Designing a helical minibinder against a YbjN domain-containing protein

The target, a YbjN domain-containing protein from Eubacteriales, poses a problem of mixed chemistry. Its site is largely a stretch of β-strands on which leucines, valines and alanines lie among polar residues, with charged loops around the edges. A binder has to cover the greasy patches without burying polar groups that are left with no partner.

Target sequence: MFNIDSSIFMSKLTKFGIHAVPDNRKMKDNVCSFFFPKLYDELPDLIMNCVCDGNTDSILFALSVPITRTADIQIIQKLCCNLNAIGAMHTKIQDNLFASTALIDLSTVNYSSDTEASTYAASAVLKILVEFERNYAAAYQYATTGNIDYLR

Starting binder: MLERLERDADFLERFVEKVKKDPEFTPEEKKPAWVAVVVNAERIQFEAKKLREAIRSSGVSEEKKKELESRIEKLKKRSKKIEAKAERLIKELN

The two are predicted to dock like this:
């Protein structure tokens, strides 16, 4: 069993201009949590939780935002369907939240060290962040503002 | 694959218990965690449906199809229970 070393994880992401901030209160019991501040002005911080307990080593990456009253719910529903057909994250409307998650399975790779595991985790998270920018950010900006211009 | 989805369900169950028992998770921090569990449990159900369709059109033996479909049905029921549990946890915070 290998753990994600927070210093190595953060260092790998910083090389790509991504500044993950650890939640030190939750860096125990095979759990590490990070948030990604200020990626988008209109959005809350993206949150990551990693649990490494041998049999279920995974990263749960998540974001949710309230849907503003001015957003057209039918457009939001279509955005969920389109994103779920093409994207790496699953998106759902839950209790008036536009919510997306990815679950990255770390258990299928034979790591030789915590450094290798941390590097793999950083690479997997980076792919999610690139995907978010490409496919999700506009949808989230519409959900929070109701401004259709984000969708074109 | 089915095995990955089964491991995902294992993860969600363990994650819920870890967050419930962790005094460092405030109610404000628990709610996003519970929402993430709900959304991921739906993903498992969505992927399980797609996998069942793929298996029905595959060239594997009827014995193997029956085995895989039984596991898929169990996985779907399990994921619905995880989703329902997380939904109750969200309501308890509201």
């Amino acid at each position: 069993m290998f753990n994600i070393d927070s210093s190595i994880f953060m260092s790998k992401l910083t090389k790509f201009g991504i500044h993950a901030v650890p939640d030190n209160r939750k860096m125990k019991d095979n759990v590490c949590s990070f948030f990604f501040p200020k990626l988008y002005d209109e959005l809350p911080d993206l949150i990551m939780n990693c649990v490494c307990d041998g049999n279920t080593d995974s990263i749960l990456f998540a974001l949710s935002v309230p849907i503003t009253r001015t957003a057209d719910i039918q457009i939001i529903q279509k955005l969920c369907c389109n994103l779920n057909a093409i994207g790496a994250m699953h998106t759902k409307i839950q209790d008036n939240l536009f919510a997306s998650t990815a679950l990255i399975d770390l258990s299928t790779v034979n790591y030789s060290s915590d450094t290798e595991a941390s590097t793999y985790a950083a690479s997997a998270v980076l792919k999610i962040l690139v995907e978010f920018e490409r496919n999700y950010a506009a949808a989230y900006q519409y959900a929070t503002t109701g401004n259709i211009d984000y969708l074109r | 694959m089915l095995e990955r989805l089964e491991r995902d369900a294992d993860f969600l169950e363990r994650f819920v218990e870890k967050v419930k028992k962790d005094p460092e998770f405030t109610p404000e921090e628990k709610k996003p965690a519970w929402v993430a569990v709900v959304v991921n449990a739906e993903r498992i159900q969505f992927e399980a449906k797609k996998l069942r369709e793929a298996i029905r059109s595959s060239g594997v033996s009827e014995e193997k199809k029956k085995e895989l479909e039984s596991r898929i049905e169990k996985l779907k029921k399990r994921s619905k229970k995880i989703e329902a549990k997380a939904e109750r946890l969200i309501k308890e915070l509201n």

All structures and binding effects described here are computed, and none has been measured. The starting binder meets the site with its first two helices and the loop between them. Each candidate is made from the best design so far and compared with it.

Candidate 1. With arginine 7 to glutamate, phenylalanine 11 to histidine and phenylalanine 15 to arginine, the variant is predicted to lose much of its affinity. No reliable pose emerges. In the starting helix 1, Arg7 pairs with target Asp105, Phe11 covers target Val51, Leu60 and Leu103, and Phe15 also lies on Leu60. Putting an acid beside an acid and polar groups on a hydrophobic patch could each do harm, and the effects cannot be separated.

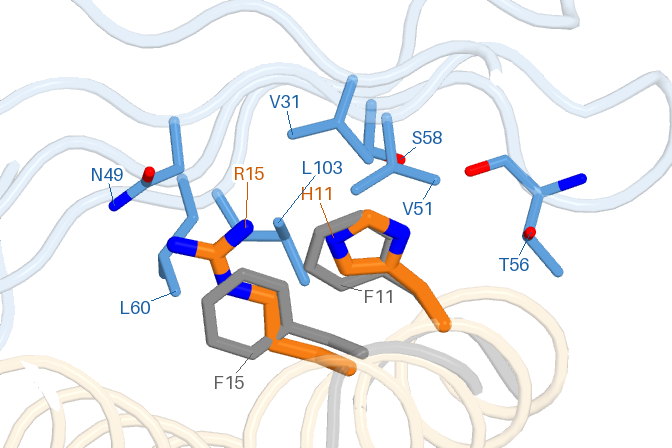
Phenylalanine 11 to histidine and phenylalanine 15 to arginine, overlaid on the earlier pose, with old side chains gray, new ones orange and target residues, including Val51, Leu60 and Leu103, blue. Dashes in these pictures mark polar contacts in a single prediction; some don't hold up in repeat predictions, and the text doesn't count them.

Candidate 2. After phenylalanine 11 to leucine and alanine 36 to histidine, the modelled interaction suffers. Of the phenylalanine's broad footprint, Leu11 keeps only target Val51. On helix 2, His36 trades the alanine's contact with target Leu60 for Ala62, Ala99 and a backbone hydrogen bond to Leu63, apparently too little compensation.

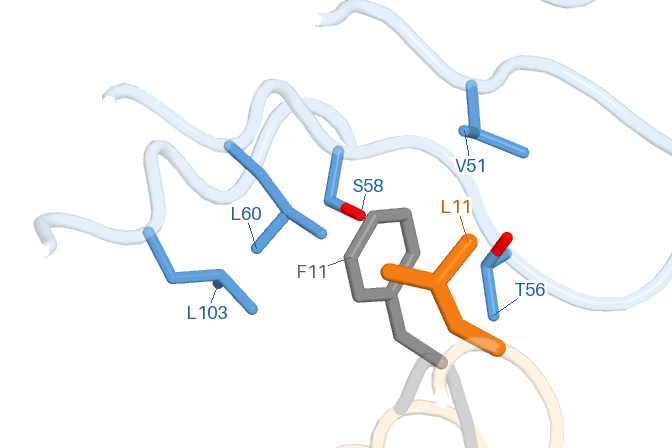
Phenylalanine 11 to leucine, with target Val51, Thr56, Ser58, Leu60 and Leu103.

Candidate 3. Given lysine 18 to tyrosine and glutamate 42 to aspartate, predicted binding rises. Tyr18, on helix 1, gives up the lysine's contacts with target Val51 and Asp53 and finds no steady partner here. Asp42, on helix 2, keeps the hydrogen bond to target His90 and now packs against it, but loses the salt bridge to Lys92. These contacts do not readily explain the gain. Both swaps are carried forward.

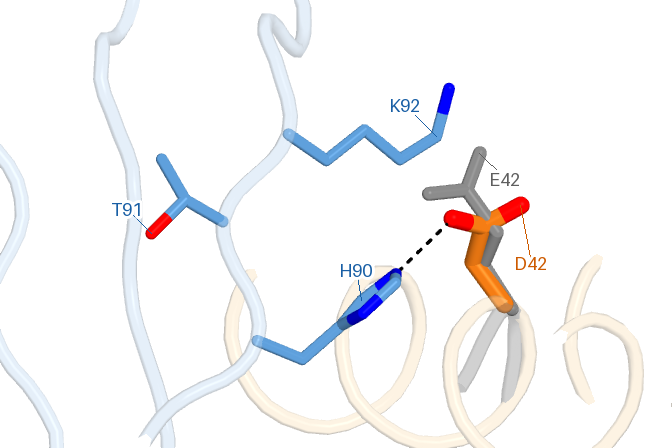
Glutamate 42 to aspartate, beside target His90, Thr91 and Lys92.

Candidate 4. Phenylalanine 11 to glycine with glutamate 87 to serine seems to hurt predicted binding badly. Gly11 only grazes target Thr56, and the salt bridge from binder Arg14 to target Asp53 disappears. Position 87, on helix 3, merely brushes target Gln94 before and after. The missing ring is the likelier cause, and glycine may also loosen the helix.

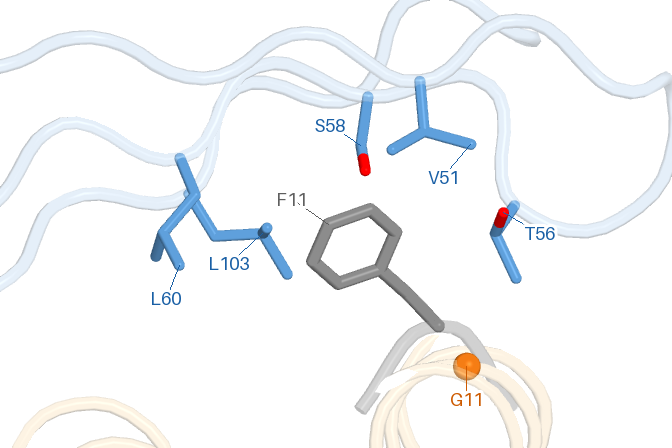
Phenylalanine 11 to glycine, with target Val51, Thr56, Leu60 and Leu103.

Candidate 5. The variant with phenylalanine 11 to leucine and glutamate 87 to arginine is expected to lose a great deal of affinity. This time Leu11 reaches target Thr56 and Leu103 but misses Val51 and Leu60, again covering just part of the patch. Arg87 hydrogen-bonds to target Gln94 but brings positive charge close to Lys92, which may add to the cost.

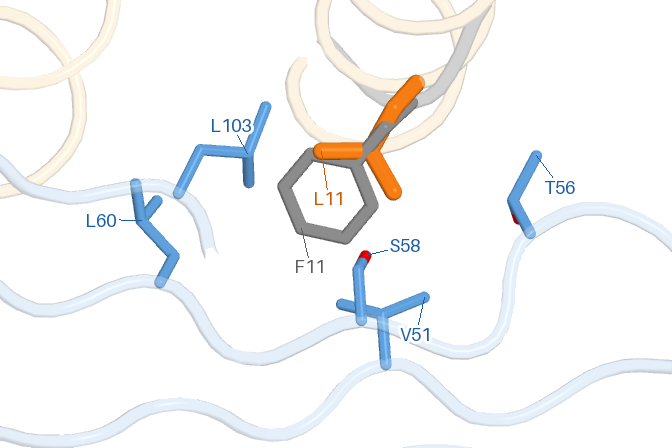
Phenylalanine 11 to leucine, shown against target Val51, Thr56, Leu60 and Leu103.

Candidate 6. With phenylalanine 25 to tyrosine, lysine 31 to histidine and asparagine 40 to aspartate, the computed interaction benefits. In the binder's loop, Tyr25 still lies on target Lys26, and its hydroxyl adds a hydrogen bond to Asn49. On helix 2, His31 just reaches target Leu97, while Asp40 keeps the hydrogen bond to target Thr101 and packs on Thr101 and Leu103. Binder Val39 gains packing, and binder Glu83 pairs with target Lys92. The gain may be shared among these adjustments, and all three swaps stay.

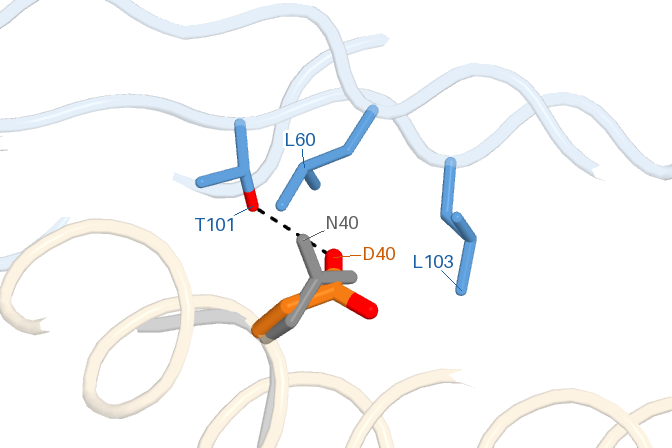
Asparagine 40 to aspartate, near target Leu60, Thr101 and Leu103.

Candidate 7. Given phenylalanine 15 to leucine, glutamate 24 to aspartate and aspartate 42 to leucine, predicted binding drops steeply. The complex has no dependable pose. The swaps remove a ring from target Leu60, shorten a loop residue resting on target Arg25, and put at position 42 a side chain that cannot hydrogen-bond to target His90. Any of these could contribute.

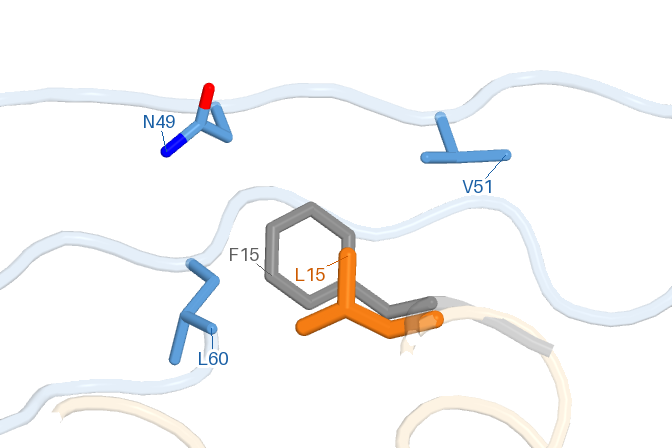
Phenylalanine 15 to leucine, overlaid on the earlier pose, with target Asn49, Val51 and Leu60.

Candidate 8. Valine 39 to leucine with phenylalanine 46 to lysine appears to do serious harm to modelled binding. Leu39 retains most of the valine's neighbours, target His90, Lys92, Ala99 and Thr101, and makes a backbone hydrogen bond to His90. Lys46, further along helix 2, scarcely meets the His90 that the phenylalanine packed against. Binder Asp40 also loses its packing on target Thr101, so the longer leucine may be nudging the helix out of place.

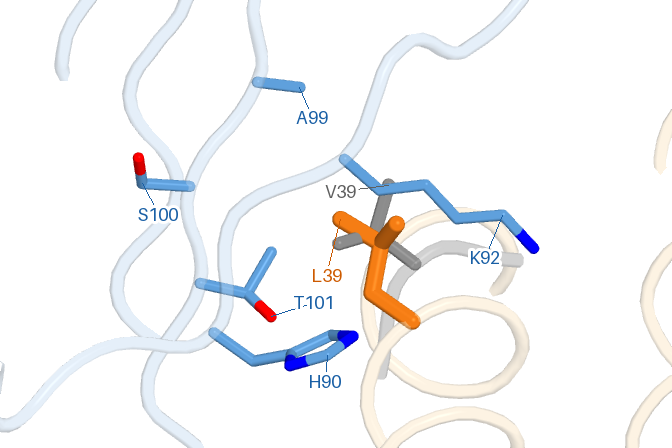
Valine 39 to leucine, among target His90, Lys92, Ala99, Ser100 and Thr101.

Candidate 9. With tyrosine 18 to alanine and valine 38 to phenylalanine, the variant is predicted to lose considerable affinity. Tyr18 has by now settled on target Val31, which alanine hardly reaches. Phe38, on helix 2, adds target Lys92 to the valine's contact with Gln94, and binder Asp42 gains a salt bridge to that lysine. Losing the tyrosine, or crowding a polar surface with a ring, may outweigh these additions.

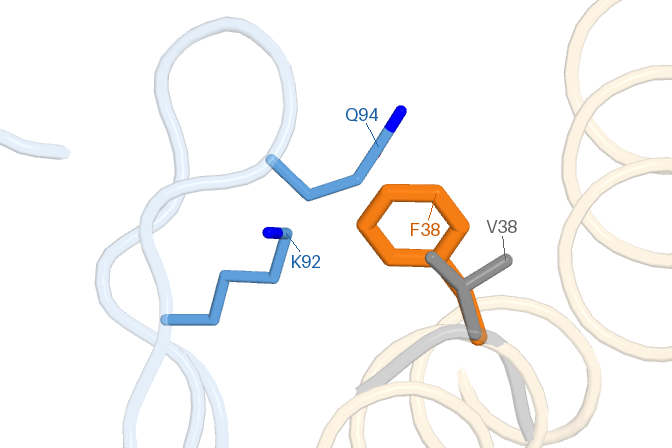
Valine 38 to phenylalanine, beside target Lys92 and Gln94.

Candidate 10. After glutamate 24 to threonine and phenylalanine 46 to leucine, the predicted interaction is essentially unaffected. Thr24 preserves the packing and backbone hydrogen bond at target Arg25 and adds hydrogen bonds to Lys26. Leu46 largely lets go of target His90, and binder Val39 loses some packing. Gains and losses may cancel, and neither swap is kept.

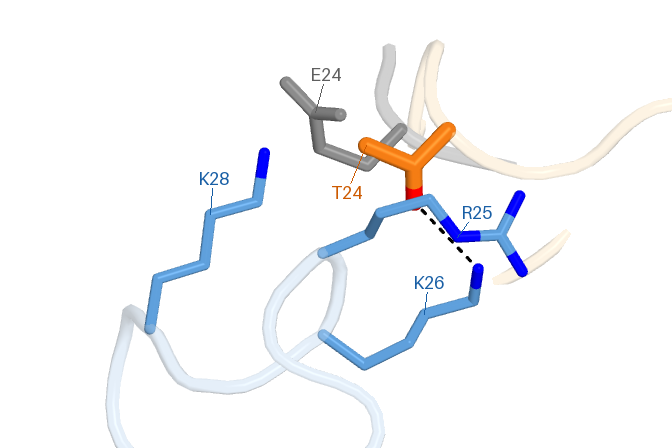
Glutamate 24 to threonine, with target Arg25, Lys26 and Lys28.

Candidate 11. Given aspartate 22 to asparagine and proline 32 to arginine, computed binding rises. Asn22, in the loop, gives up a salt bridge to target Lys28. Pro32 had no steady partner, whereas Arg32 reaches from helix 2 to hydrogen-bond with both backbone and side chain of target Ser64, and packs on Leu97. Binder His31 also gains a hydrogen bond to target Asp95. The arginine, with its long aliphatic stem and polar tip, is the more plausible source, though it is not tested alone. Both swaps are carried forward.

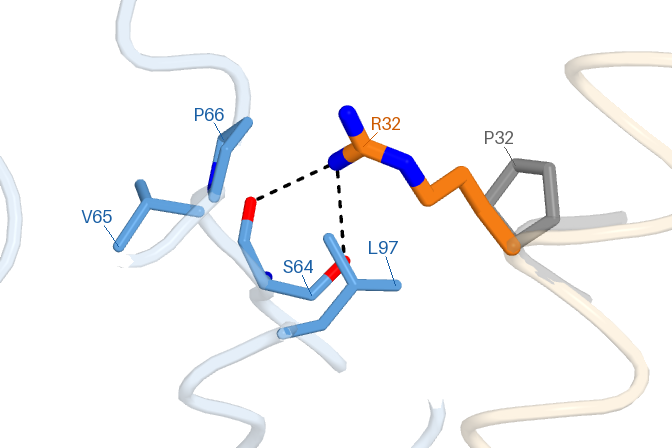
Proline 32 to arginine, with target Ser64, Val65, Pro66 and Leu97.

Candidate 12. Aspartate 8 to isoleucine with valine 39 to alanine seems very damaging to predicted binding. No trustworthy pose is found. Asp8, on helix 1, lay on target Leu103 and near the like-charged Asp105, so isoleucine looks reasonable on paper. Alanine at 39, however, probably underfills the space between target His90, Lys92, Ala99 and Thr101.

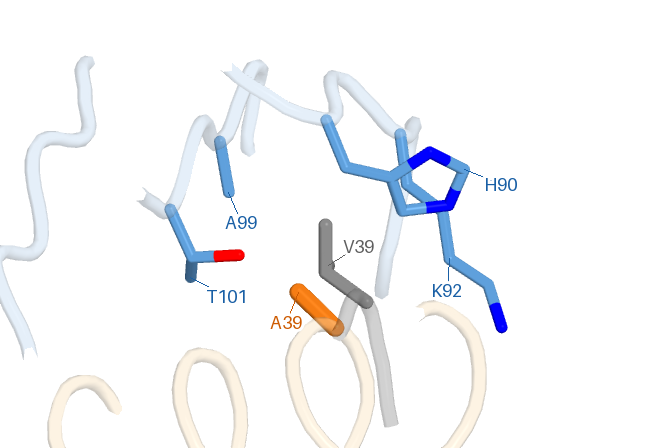
Valine 39 to alanine, among target His90, Lys92, Ala99 and Thr101.

Candidate 13. The variant with tyrosine 25 to arginine, alanine 36 to glutamate and aspartate 42 to leucine is expected to lose much of its affinity. Its placement on the target is uncertain. Arginine replaces a ring lying on the positive target Lys26, glutamate puts charge where alanine just cleared target Ala62 and Thr101, and leucine again cannot bond to target His90. All three are plausible liabilities.

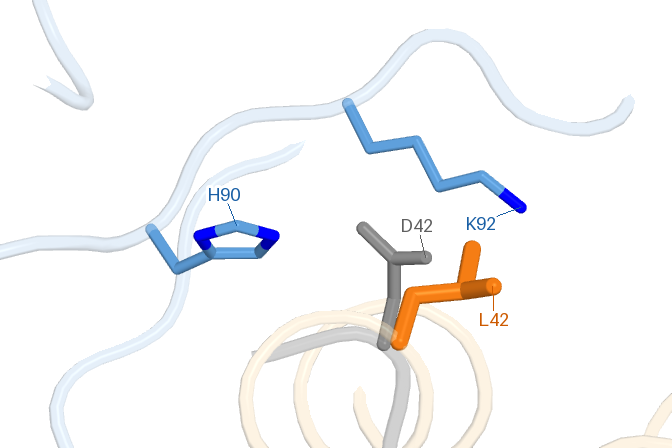
Aspartate 42 to leucine, overlaid on the earlier pose, beside target His90 and Lys92.

Candidate 14. With arginine 14 to lysine, phenylalanine 15 to tryptophan and tyrosine 25 to phenylalanine, the modelled interaction is little changed. Lys14 exchanges packing on target Asn55 for a salt bridge to Asp53. Trp15 holds target Val51 and leaves Leu60 for Val31 and Asn49. Phe25 lies on target Lys26 as the tyrosine did, suggesting that the ring matters more than the hydroxyl. These conservative swaps are not retained.

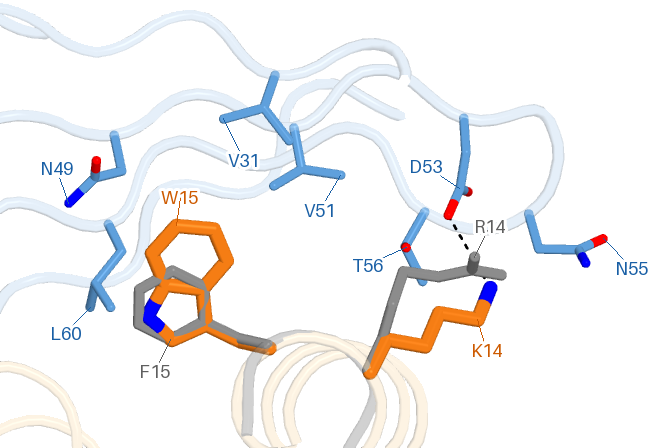
Phenylalanine 15 to tryptophan and arginine 14 to lysine, with target Val31, Asn49, Val51, Asp53, Asn55 and Leu60.

Candidate 15. Given arginine 4 to lysine and valine 39 to tyrosine, predicted binding falls sharply. No convincing pose remains. Arg4, early in helix 1, had hydrogen-bonded to the backbone of target Leu103 and packed on Asp105, which lysine may not reproduce. Tyrosine is probably too bulky for the valine's seat. Together with the leucine and alanine variants, this suggests a narrow size preference at 39, although each came with another swap.

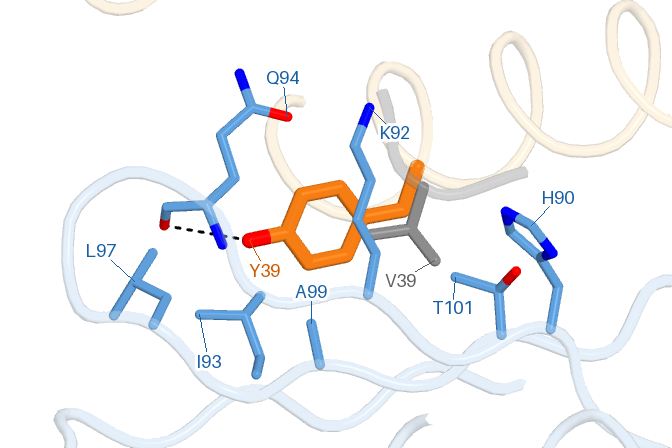
Valine 39 to tyrosine, with target His90, Lys92, Gln94, Leu97, Ala99 and Thr101.

Candidate 16. Glutamate 24 to phenylalanine with aspartate 42 to proline appears to weaken computed binding severely. The binder shifts, and Phe24 leaves target Arg25 to graze target Leu39 and Asp41. Pro42 loses target His90 and Lys92, and binder Phe46 comes off His90 too. A proline within helix 2 may well distort it, besides removing the hydrogen-bonding side chain.

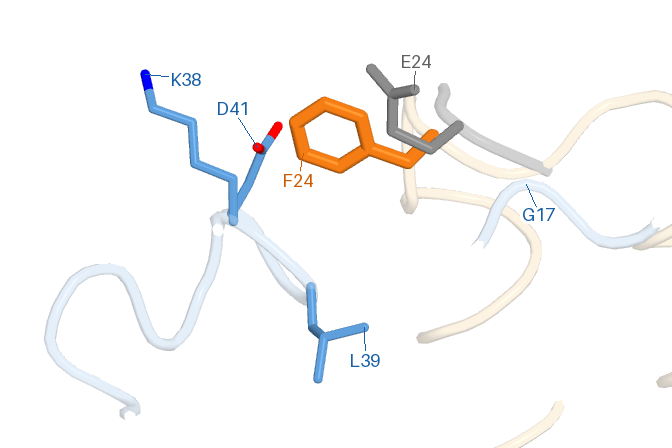
Glutamate 24 to phenylalanine, with the old binder overlaid on the new pose, near target Lys38, Leu39 and Asp41.

Candidate 17. With arginine 14 to isoleucine and glutamate 29 to serine, the variant is predicted to lose affinity. Ile14 packs on target Thr56 instead of Asn55. Ser29, at the start of helix 2, loses the glutamate's salt bridges to target Arg25 and Lys26, and binder Glu24 loses its backbone hydrogen bond to Arg25. Releasing this basic loop probably costs more than is saved by removing a charge near target Asp23.

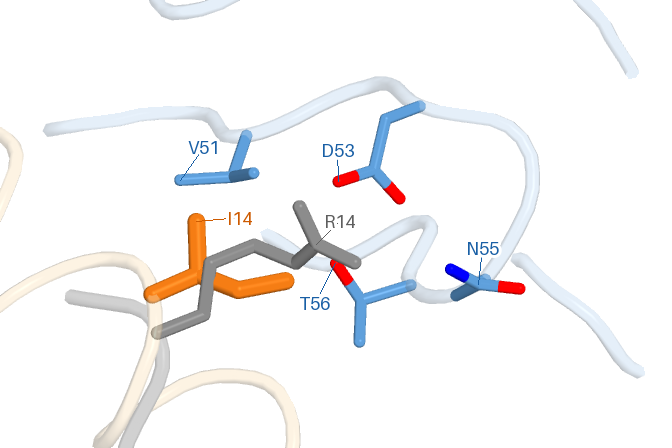
Arginine 14 to isoleucine, with target Val51, Asp53, Asn55 and Thr56.

The best design overall is candidate 11, which carries Tyr18, Asn22, Tyr25, His31, Arg32, Asp40 and Asp42. It is predicted to bind far better than the starting design, with a confidently modelled interface.

Final binder: MLERLERDADFLERFVEYVKKNPEYTPEEKHRAWVAVVVDADRIQFEAKKLREAIRSSGVSEEKKKELESRIEKLKKRSKKIEAKAERLIKELN

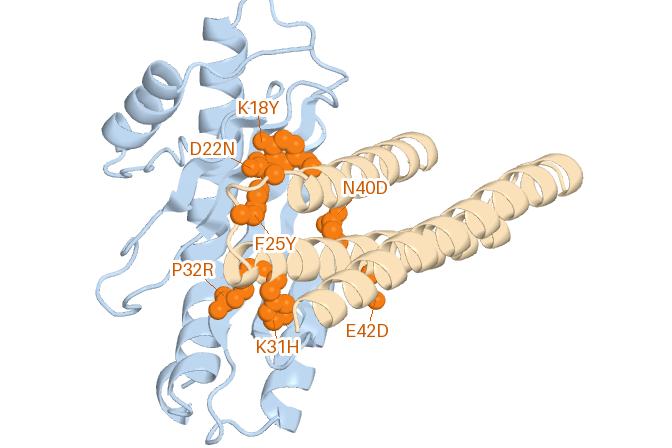
The whole final complex, with the target pale blue, the binder pale orange and side chains that differ from the start as orange spheres.

Since the swaps always come in groups, the preferences at single positions are inferences. On helix 1, the predictions favor aromatic rings: phenylalanine at 11 over target Leu60 and Leu103, phenylalanine or perhaps tryptophan at 15 on target Val51, and tyrosine at 18 on target Val31. Binder Arg4 and Arg7 flank these at target Asp105. The target's basic loop suits a polar residue at binder position 24, a ring at 25 and glutamate at 29.

On helix 2, the predictions favor a snug valine at 39 surrounded by polar partners: His31 for target Asp95, Arg32 for target Ser64, Asp40 for target Thr101 and Asp42 for target His90. They argue against shrinking the helix 1 rings, resizing Val39, adding bulk at 36 or 38, placing leucine or proline at 42, and bringing positive charge up to the target's lysines.